# Antibody Fv variants against a DUF488 family protein

The target is a DUF488 family protein: MPTTPAPAPDVRVRRVYEPPSPGDGTRVLVDRLWPRGLAKADAHIDVWPKALCPSTELRHWFHGPGQGDYEEFRRRYEAELAAPEAAEALDHLRTLAETGPLTLLTATRHPETSHTTVLREELTG

The starting Fv is: VH: QVQLQQSGPRLVRPSQTLSLTCAISGDSVNGKLRVWSWIRQSPSRGLEWLGRTYPLLPGKNDYAVSVKSRITVNPDTSRNQFTLQLNSVTPEDTALYYCARLLFGLIVPRKDPNAYWGQGTLVTVSS VL: QSALTQPASVSGSPGQSITISCTGTSSNIGNYNYVNWYQQHPDKAPKVLLYEVSERASGVSSRFSGSKSGNTASLTISGLQAEDQADYHCSSYASGSQVVFGGGTKLTVL

Modelled complex:
């Protein structure tokens, strides 16, 4: 009999400015800077793993003059995620995902082409 | 108000098991994002972290290398408490033992940022 | 011997600033931003002052600040007051899912 694989963790991505939902589970802010105009009392953020956020240097490179391509961003960001503190934070999020949904939160208007895509792949792969 | 109330024997004979209990009020032992720890303190060694348990993942506890062969920390949801068992004690295990809810570095302090400590239990290991 | 090194004692006068150092290695303070500082008055449990190197716990005065550089974390107390007289401990996350403490520093306010 083939073994049934464990179900993939339920990892979602939402904008931090959307109202919290009961189905969000653990709400994880993955931006380095606190979202402008959002009071901490209203955000309902459970976890803020700053070590998982792209470095200031990487963000400036990606958004700067001569804007880098997303594939090179992914490669550099994946290298940053291998550092000890980031790797530990990823392991903790994987552990939390075993107990229910994780919702990654970002102020980025287009999460599909952001660091959240890389993080979701790391947490579900 | 979160309070941690410790109980257990104050004298334990060498080679026996030291067992301490930390009862929790104002919080749930299996609360989301909770990490429950045991720490001890002695004049010669200072503060020494012993281990921690994760409320929803009891099989994923972390223990200090110095005691990991002898220690068990267990949550008990039915009594809303967690326990320390330290086997095969020697006089070097004489210390003031604390239970604590300590901050986990990822946890946002806004939702309950305080660390909470029990009152301490002085355990003497002696013949 | 404690995994993190702190001075055994420091002293200062009311109104002064003092700094307590906490030195580890790359396997703890150097590679991780999970340094905590605790204040402990006689016969009391430790109370967390700072976590994540520089974040103040709830109700902690802005006179307490923290930083790190390389393998050394620092606690600075400005505007020293008599009630600041206590023992101060540092801790850090360390590789292998460990937590390590310093040996403690006795602060005397003269």
């Amino acid at each position: 009999m083939p073994t049934t694989p464990a179900p993939a963790p339920d990892v979602r991505v939402r904008r931090v400015y959307e109202p919290p939902s009961p189905g969000d589970g653990t709400r994880v802010l993955v931006d380095r800077l606190w979202p402008r105009g959002l009071a901490k009392a209203d955000a309902h953020i459970d976890v803020w793993p700053k070590a998982l956020c792209p470095s200031t240097e990487l963000r400036h490179w990606f958004h700067g003059p001569g804007q880098g391509d997303y594939e090179e961003f992914r490669r550099r960001y994946e290298a940053e995620l291998a550092a000890p503190e980031a790797a530990e934070a990823l392991d903790h999020l994987r552990t939390l995902a075993e107990t229910g949904p994780l919702t990654l939160l970002t102020a980025t208007r287009h999460p599909e082409t952001s660091h959240t895509t890389v993080l979701r792949e790391e947490l579900t792969g | 108000q979160v309070q941690l109330q410790q109980s257990g024997p104050r004298l334990v004979r060498p080679s026996q098991t030291l067992s301490l209990t930390c009862a929790i009020s104002g919080d749930s032992v299996n609360g989301k994002l909770r990490v429950w720890s045991w720490i001890r303190q002695s004049p010669s060694r200072g503060l020494e972290w012993l281990g921690r348990t994760y409320p929803l993942l009891p099989g994923k506890n972390d223990y200090a290398v110095s005691v990991k062969s002898r220690i068990t920390v267990n949550p008990d949801t039915s009594r809303n408490q967690f326990t320390l068992q330290l086997n095969s004690v020697t006089p070097e295990d004489t210390a003031l033992y604390y239970c604590a809810r300590l901050l986990f570095g990822l946890i946002v302090p806004r939702k309950d940022p305080n660390a909470y400590w029990g009152q301490g239990t002085l355990v003497t290991v002696s013949s | 011997q404690s995994a993190l090194t702190q001075p055994a004692s420091v002293s200062g006068s009311p109104g002064q600033s003092i700094t307590i150092s906490c030195t580890g290695t790359s396997s703890n303070i150097g590679n991780y931003n999970y340094v905590n500082w605790y204040q402990q008055h006689p016969d009391k449990a430790p109370k967390v002052l700072l976590y994540e190197v520089s974040e103040r716990a709830s109700g902690v005065s802005s006179r307490f600040s923290g930083s790190k550089s390389g393998n050394t974390a620092s606690l600075t107390i400005s505007g020293l007051q008599a009630e600041d007289q206590a023992d101060y401990h540092c801790s850090s996350y360390a590789s292998g899912s460990q937590v390590v403490f310093g040996g403690g520093t006795k602060l005397t306010v003269l």

The site combines a helical stretch of the target, from P84 to T99, with a loop running from H44 toward K50. Structures and changes in binding are all computed predictions, with no measurement to confirm them.

HC and LC mark the binder's heavy and light chains, each numbered sequentially rather than by an antibody scheme. Each trial edits the best design so far, the incumbent.

## CDR-H1 and CDR-L1

Trial 1 is HC L33->I, which is predicted to diminish binding relative to the starting design. The leucine rests against target D46, V47 and L96, bridging loop and helix. The variant has no reliable pose, but since isoleucine is just as hydrophobic, its branching nearer the backbone may be the problem.

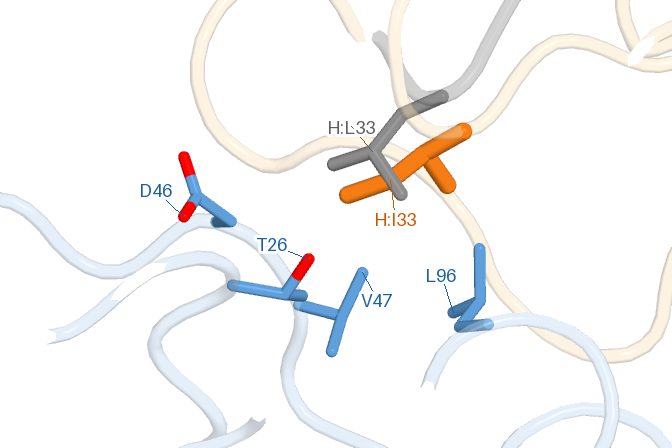
HC L33->I near target T26, D46, V47 and L96, with the old side chain gray, the new one orange and target residues blue. These views use one predicted model apiece and draw its polar contacts as dashes; the text goes by what most predictions agree on, which may be fewer bonds.

In trial 2, incorporating LC N33->R is expected to reduce affinity. The asparagine hydrogen-bonds to target E85 through both backbone and side chain. Arginine might seem a natural partner for glutamate, but it cannot be placed with confidence. Possibly the spacing suits only a short polar group.

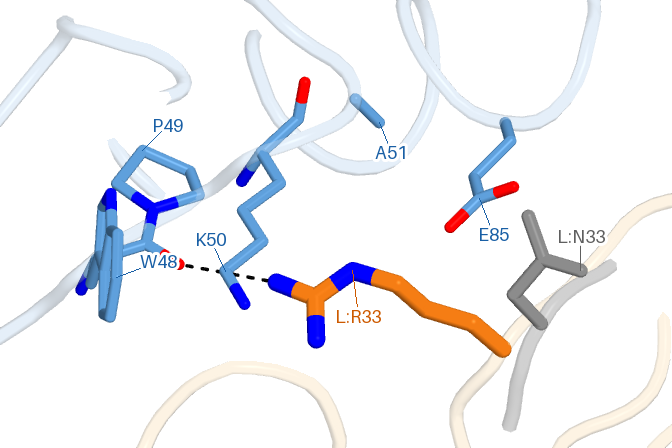
LC N33->R with target W48, P49, K50, A51 and E85.

## CDR-H2 and the CDR3 loops

Trial 3 combines HC K60->R, HC R110->G and LC S97->G, and predicted binding is weaker. In the incumbent, HC K60 forms a salt bridge with target E98, while the other two have no stable contact. With simultaneous edits and no trustworthy structure, the loss cannot be assigned to any one.

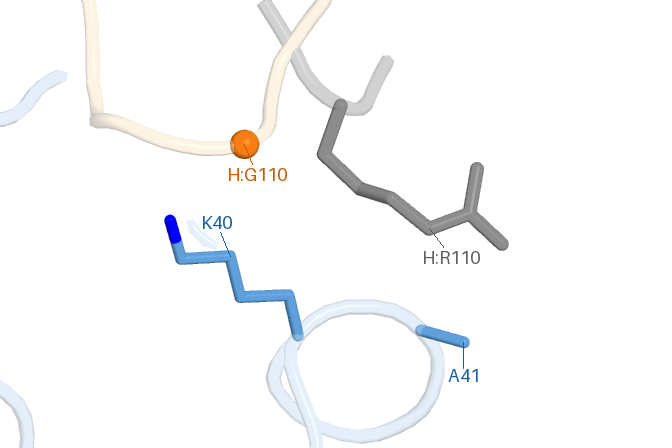
HC R110->G near target K40 and A41, with the variant laid onto the earlier design's pose.

Trial 4, HC V108->N, is a large predicted setback. This CDR-H3 valine only grazes target D46 and V47, and the variant's pose is uncertain, so the contacts don't explain the size of the loss. Valine may help shape the loop.

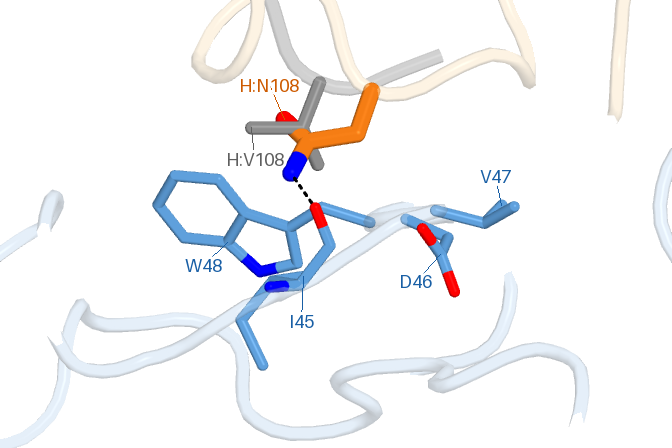
HC V108->N beside target I45, D46, V47 and W48.

In trial 5, HC L106->F greatly improves modelled binding over the incumbent. Leucine at this CDR-H3 position touches target A89 and H92. Phenylalanine keeps both and reaches V47, P49 and L93, suggesting that its ring fills a largely hydrophobic space between helix and loop. LC Y34 also gains a hydrogen bond to target E85, and LC E52 a salt bridge with target K50. The edit is carried forward.

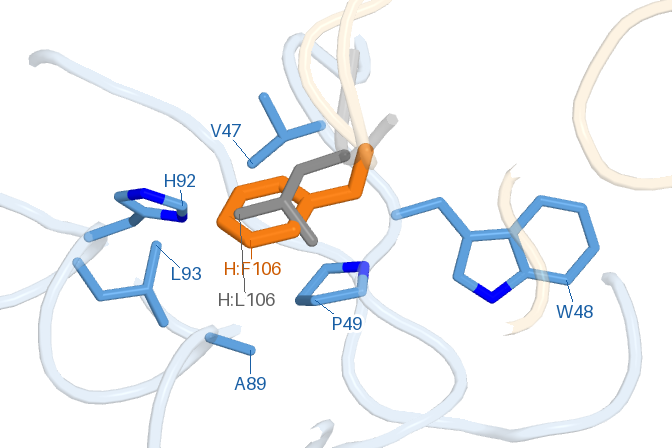
HC L106->F among target V47, W48, P49, A89, H92 and L93.

Trial 6 incorporates HC R110->F, which is expected to boost affinity. In the current incumbent, the arginine lies against target W48. Phenylalanine contacts W34 and K40 as well, and LC N31 picks up target P84. A neutral ring plausibly suits the tryptophans and the lysine's hydrocarbon stem better than another positive charge. This edit also joins the incumbent.

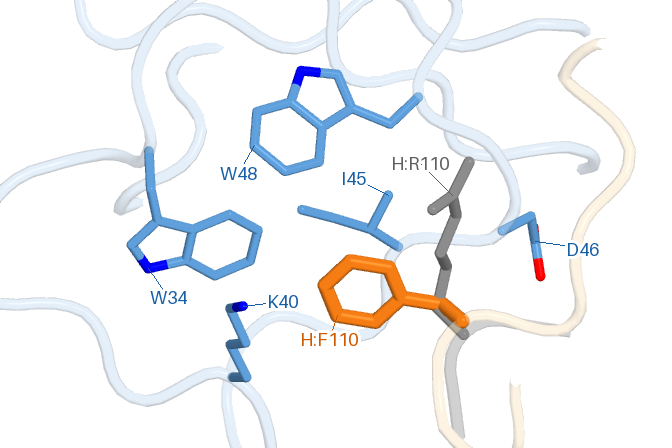
HC R110->F with target W34, K40, I45, D46 and W48.

After trial 7's reversion, HC F106->L, computed binding is much weaker. Leucine now touches only target E88, giving up the ring's span from loop to helix. HC I107 takes over target V47, A89 and H92, but HC F104 loses H92 and LC Y34 loses its hydrogen bond to target E85. The neighbouring isoleucine appears to be a poor substitute for the ring.

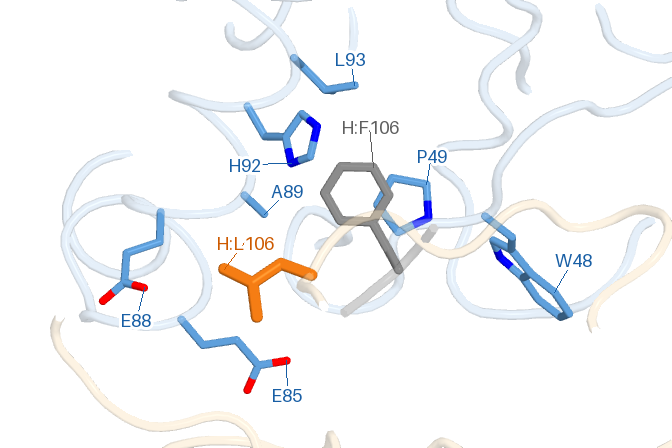
HC F106->L near target W48, P49, E88, A89, H92 and L93.

## The light chain's contacts and the helix face

Trial 8, LC E55->R, comes out as a large predicted setback. This CDR-L2 glutamate lies just within reach of target K50. Arginine puts a positive charge beside that lysine, so repulsion is the likely cause. Even a marginal contact can restrict which charge a position tolerates.

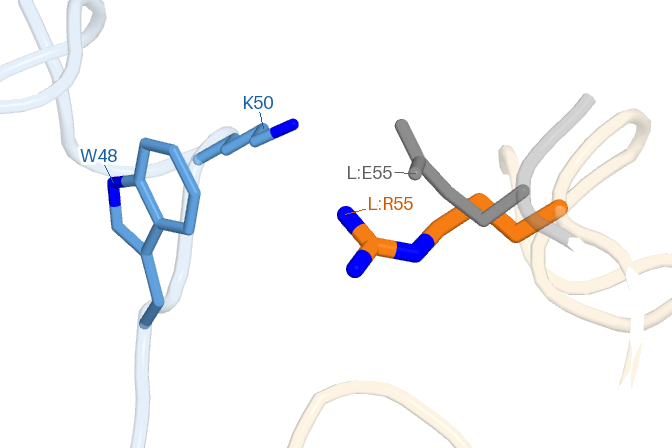
LC E55->R beside target W48 and K50.

Judged against the incumbent, trial 9's HC F106->T sharply diminishes predicted binding. Threonine touches target E88 and A89 but misses V47, P49, H92 and L93. HC I107 and HC L33 cover part of that surface, while LC N31 loses target P84 and LC N33 its backbone hydrogen bond to target E85. Like leucine, threonine seems too small to do the ring's job.

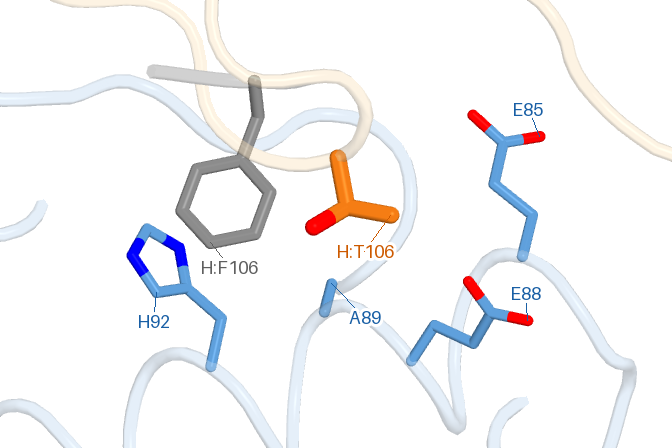
HC F106->T with target E85, E88, A89 and H92, the old binder laid onto the new pose.

In trial 10, incorporating LC Y32->K is expected to reduce affinity greatly. The CDR-L1 tyrosine covers target P84, E85 and E88 and hydrogen-bonds to E88. Lysine merely brushes E85, and the bonds to that glutamate from the LC N33 backbone and LC Y34 disappear. Complementary charge apparently cannot replace the ring's broad contact and its support for the neighbours.

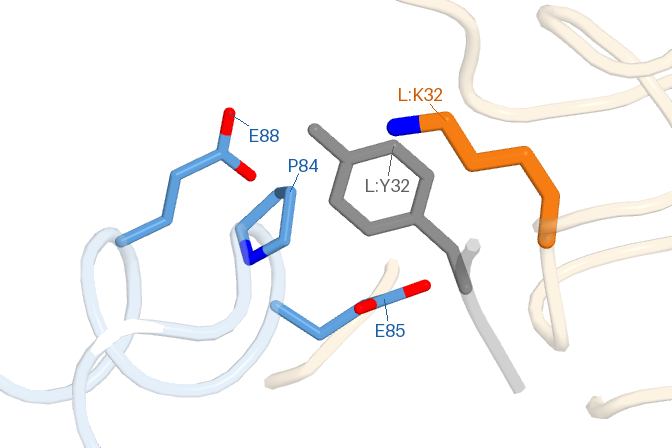
LC Y32->K against target P84, E85 and E88.

## Around H92 and along the helix

Trial 11 tests HC K60->R alone, and modelled binding is weaker. The CDR-H2 lysine now rests on target T95. Arginine keeps that contact and adds a salt bridge with D91 and hydrogen bonds to H92 and T95, while HC L57 gains target L96. These gains don't explain the result, though the cost of stripping water from polar groups could outweigh them.

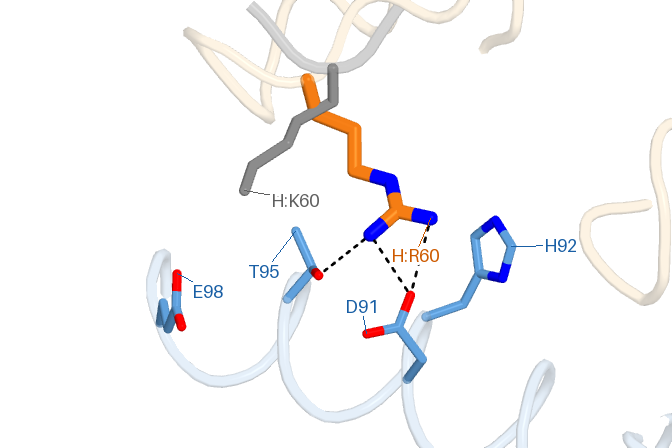
HC K60->R with target D91, H92, T95 and E98.

For trial 12, HC F104->S, the prediction is a large setback. This CDR-H3 phenylalanine sits against target H92, whereas serine makes no lasting contact. HC F106 also loses target V47, although HC F110 gains a backbone hydrogen bond with target D46. The ring at HC 104 may therefore both cover the histidine and brace its own loop.

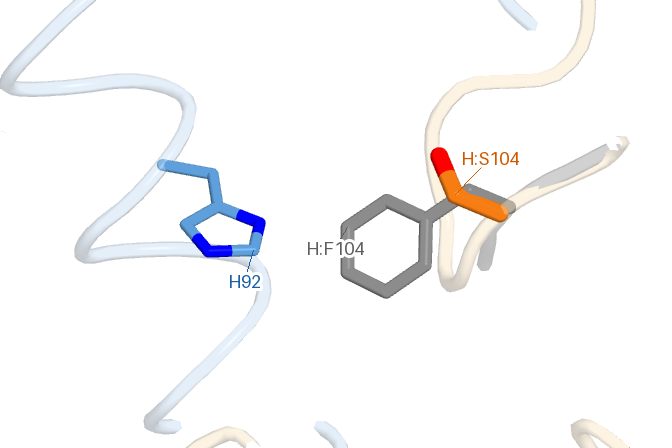
HC F104->S beside target H92.

Trial 13 combines HC L56->F, HC L103->P and HC I107->F, which together improve predicted binding. In CDR-H2, HC 56 trades a glancing contact with target T99 for packing against L96. In CDR-H3, HC 107 goes from no stable contact to lying on target H92, while HC 103 has no steady contact before or after.

Elsewhere, HC L57 gains target L96 and HC F110 a backbone hydrogen bond with target D46, while HC K60 leaves target T95 and HC F104 leaves target H92. The rings may cover the helix better and proline may stiffen the loop, but none of these effects is isolated. All three edits are carried forward.

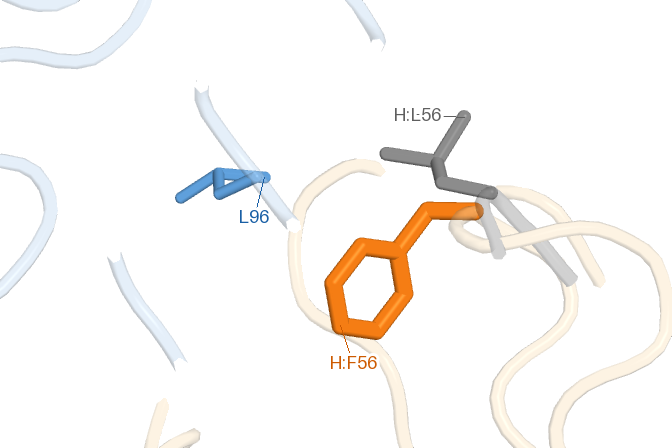
HC L56->F beside target L96.

Trial 14 incorporates LC Y93->R, which is expected to reduce affinity. The CDR-L3 tyrosine both leans on target E88 and hydrogen-bonds to it. Arginine offers a salt bridge instead, and LC Y34 loses its hydrogen bond to target E85. As at LC 32, tyrosine seems to fit this acidic patch better than a flexible cation, and the incumbent stays.

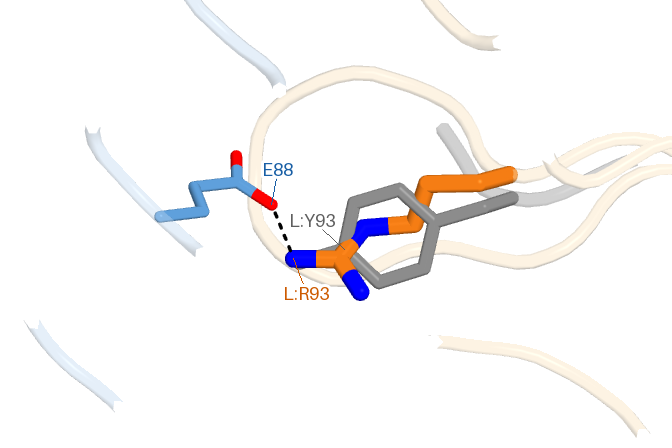
LC Y93->R beside target E88.

## The whole interface

The best design comes from trial 13 and carries HC L56->F, L103->P, L106->F, I107->F and R110->F. It is predicted to bind far better than the start, with a confidently modelled interface.

Its sequence is: VH: QVQLQQSGPRLVRPSQTLSLTCAISGDSVNGKLRVWSWIRQSPSRGLEWLGRTYPFLPGKNDYAVSVKSRITVNPDTSRNQFTLQLNSVTPEDTALYYCARLPFGFFVPFKDPNAYWGQGTLVTVSS VL: QSALTQPASVSGSPGQSITISCTGTSSNIGNYNYVNWYQQHPDKAPKVLLYEVSERASGVSSRFSGSKSGNTASLTISGLQAEDQADYHCSSYASGSQVVFGGGTKLTVL

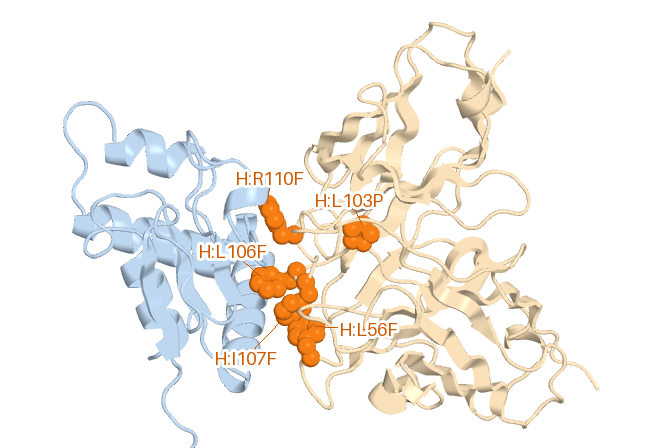
The final complex, with the target pale blue, the binder pale orange and side chains that differ from the start as orange spheres.

The predictions favor aromatic side chains in CDR-H3. The clearest case is HC F106, between the target's loop and helix, followed by HC F110 against target W34, K40 and W48. HC F56 on target L96 and HC F107 on target H92 are supported only as a set with HC P103. Keeping HC L33, K60, F104 and V108 is preferred to the replacements tried.

On the light chain, they favor LC Y32, N33 and Y93 for hydrogen bonding and packing around target E85 and E88, with acidic LC E55 facing target K50. They disfavor shrinking HC 106, putting small polar residues at HC 104 or 108, placing positive charge beside target K50, and swapping the neutral partners of the target's glutamates for lysine or arginine.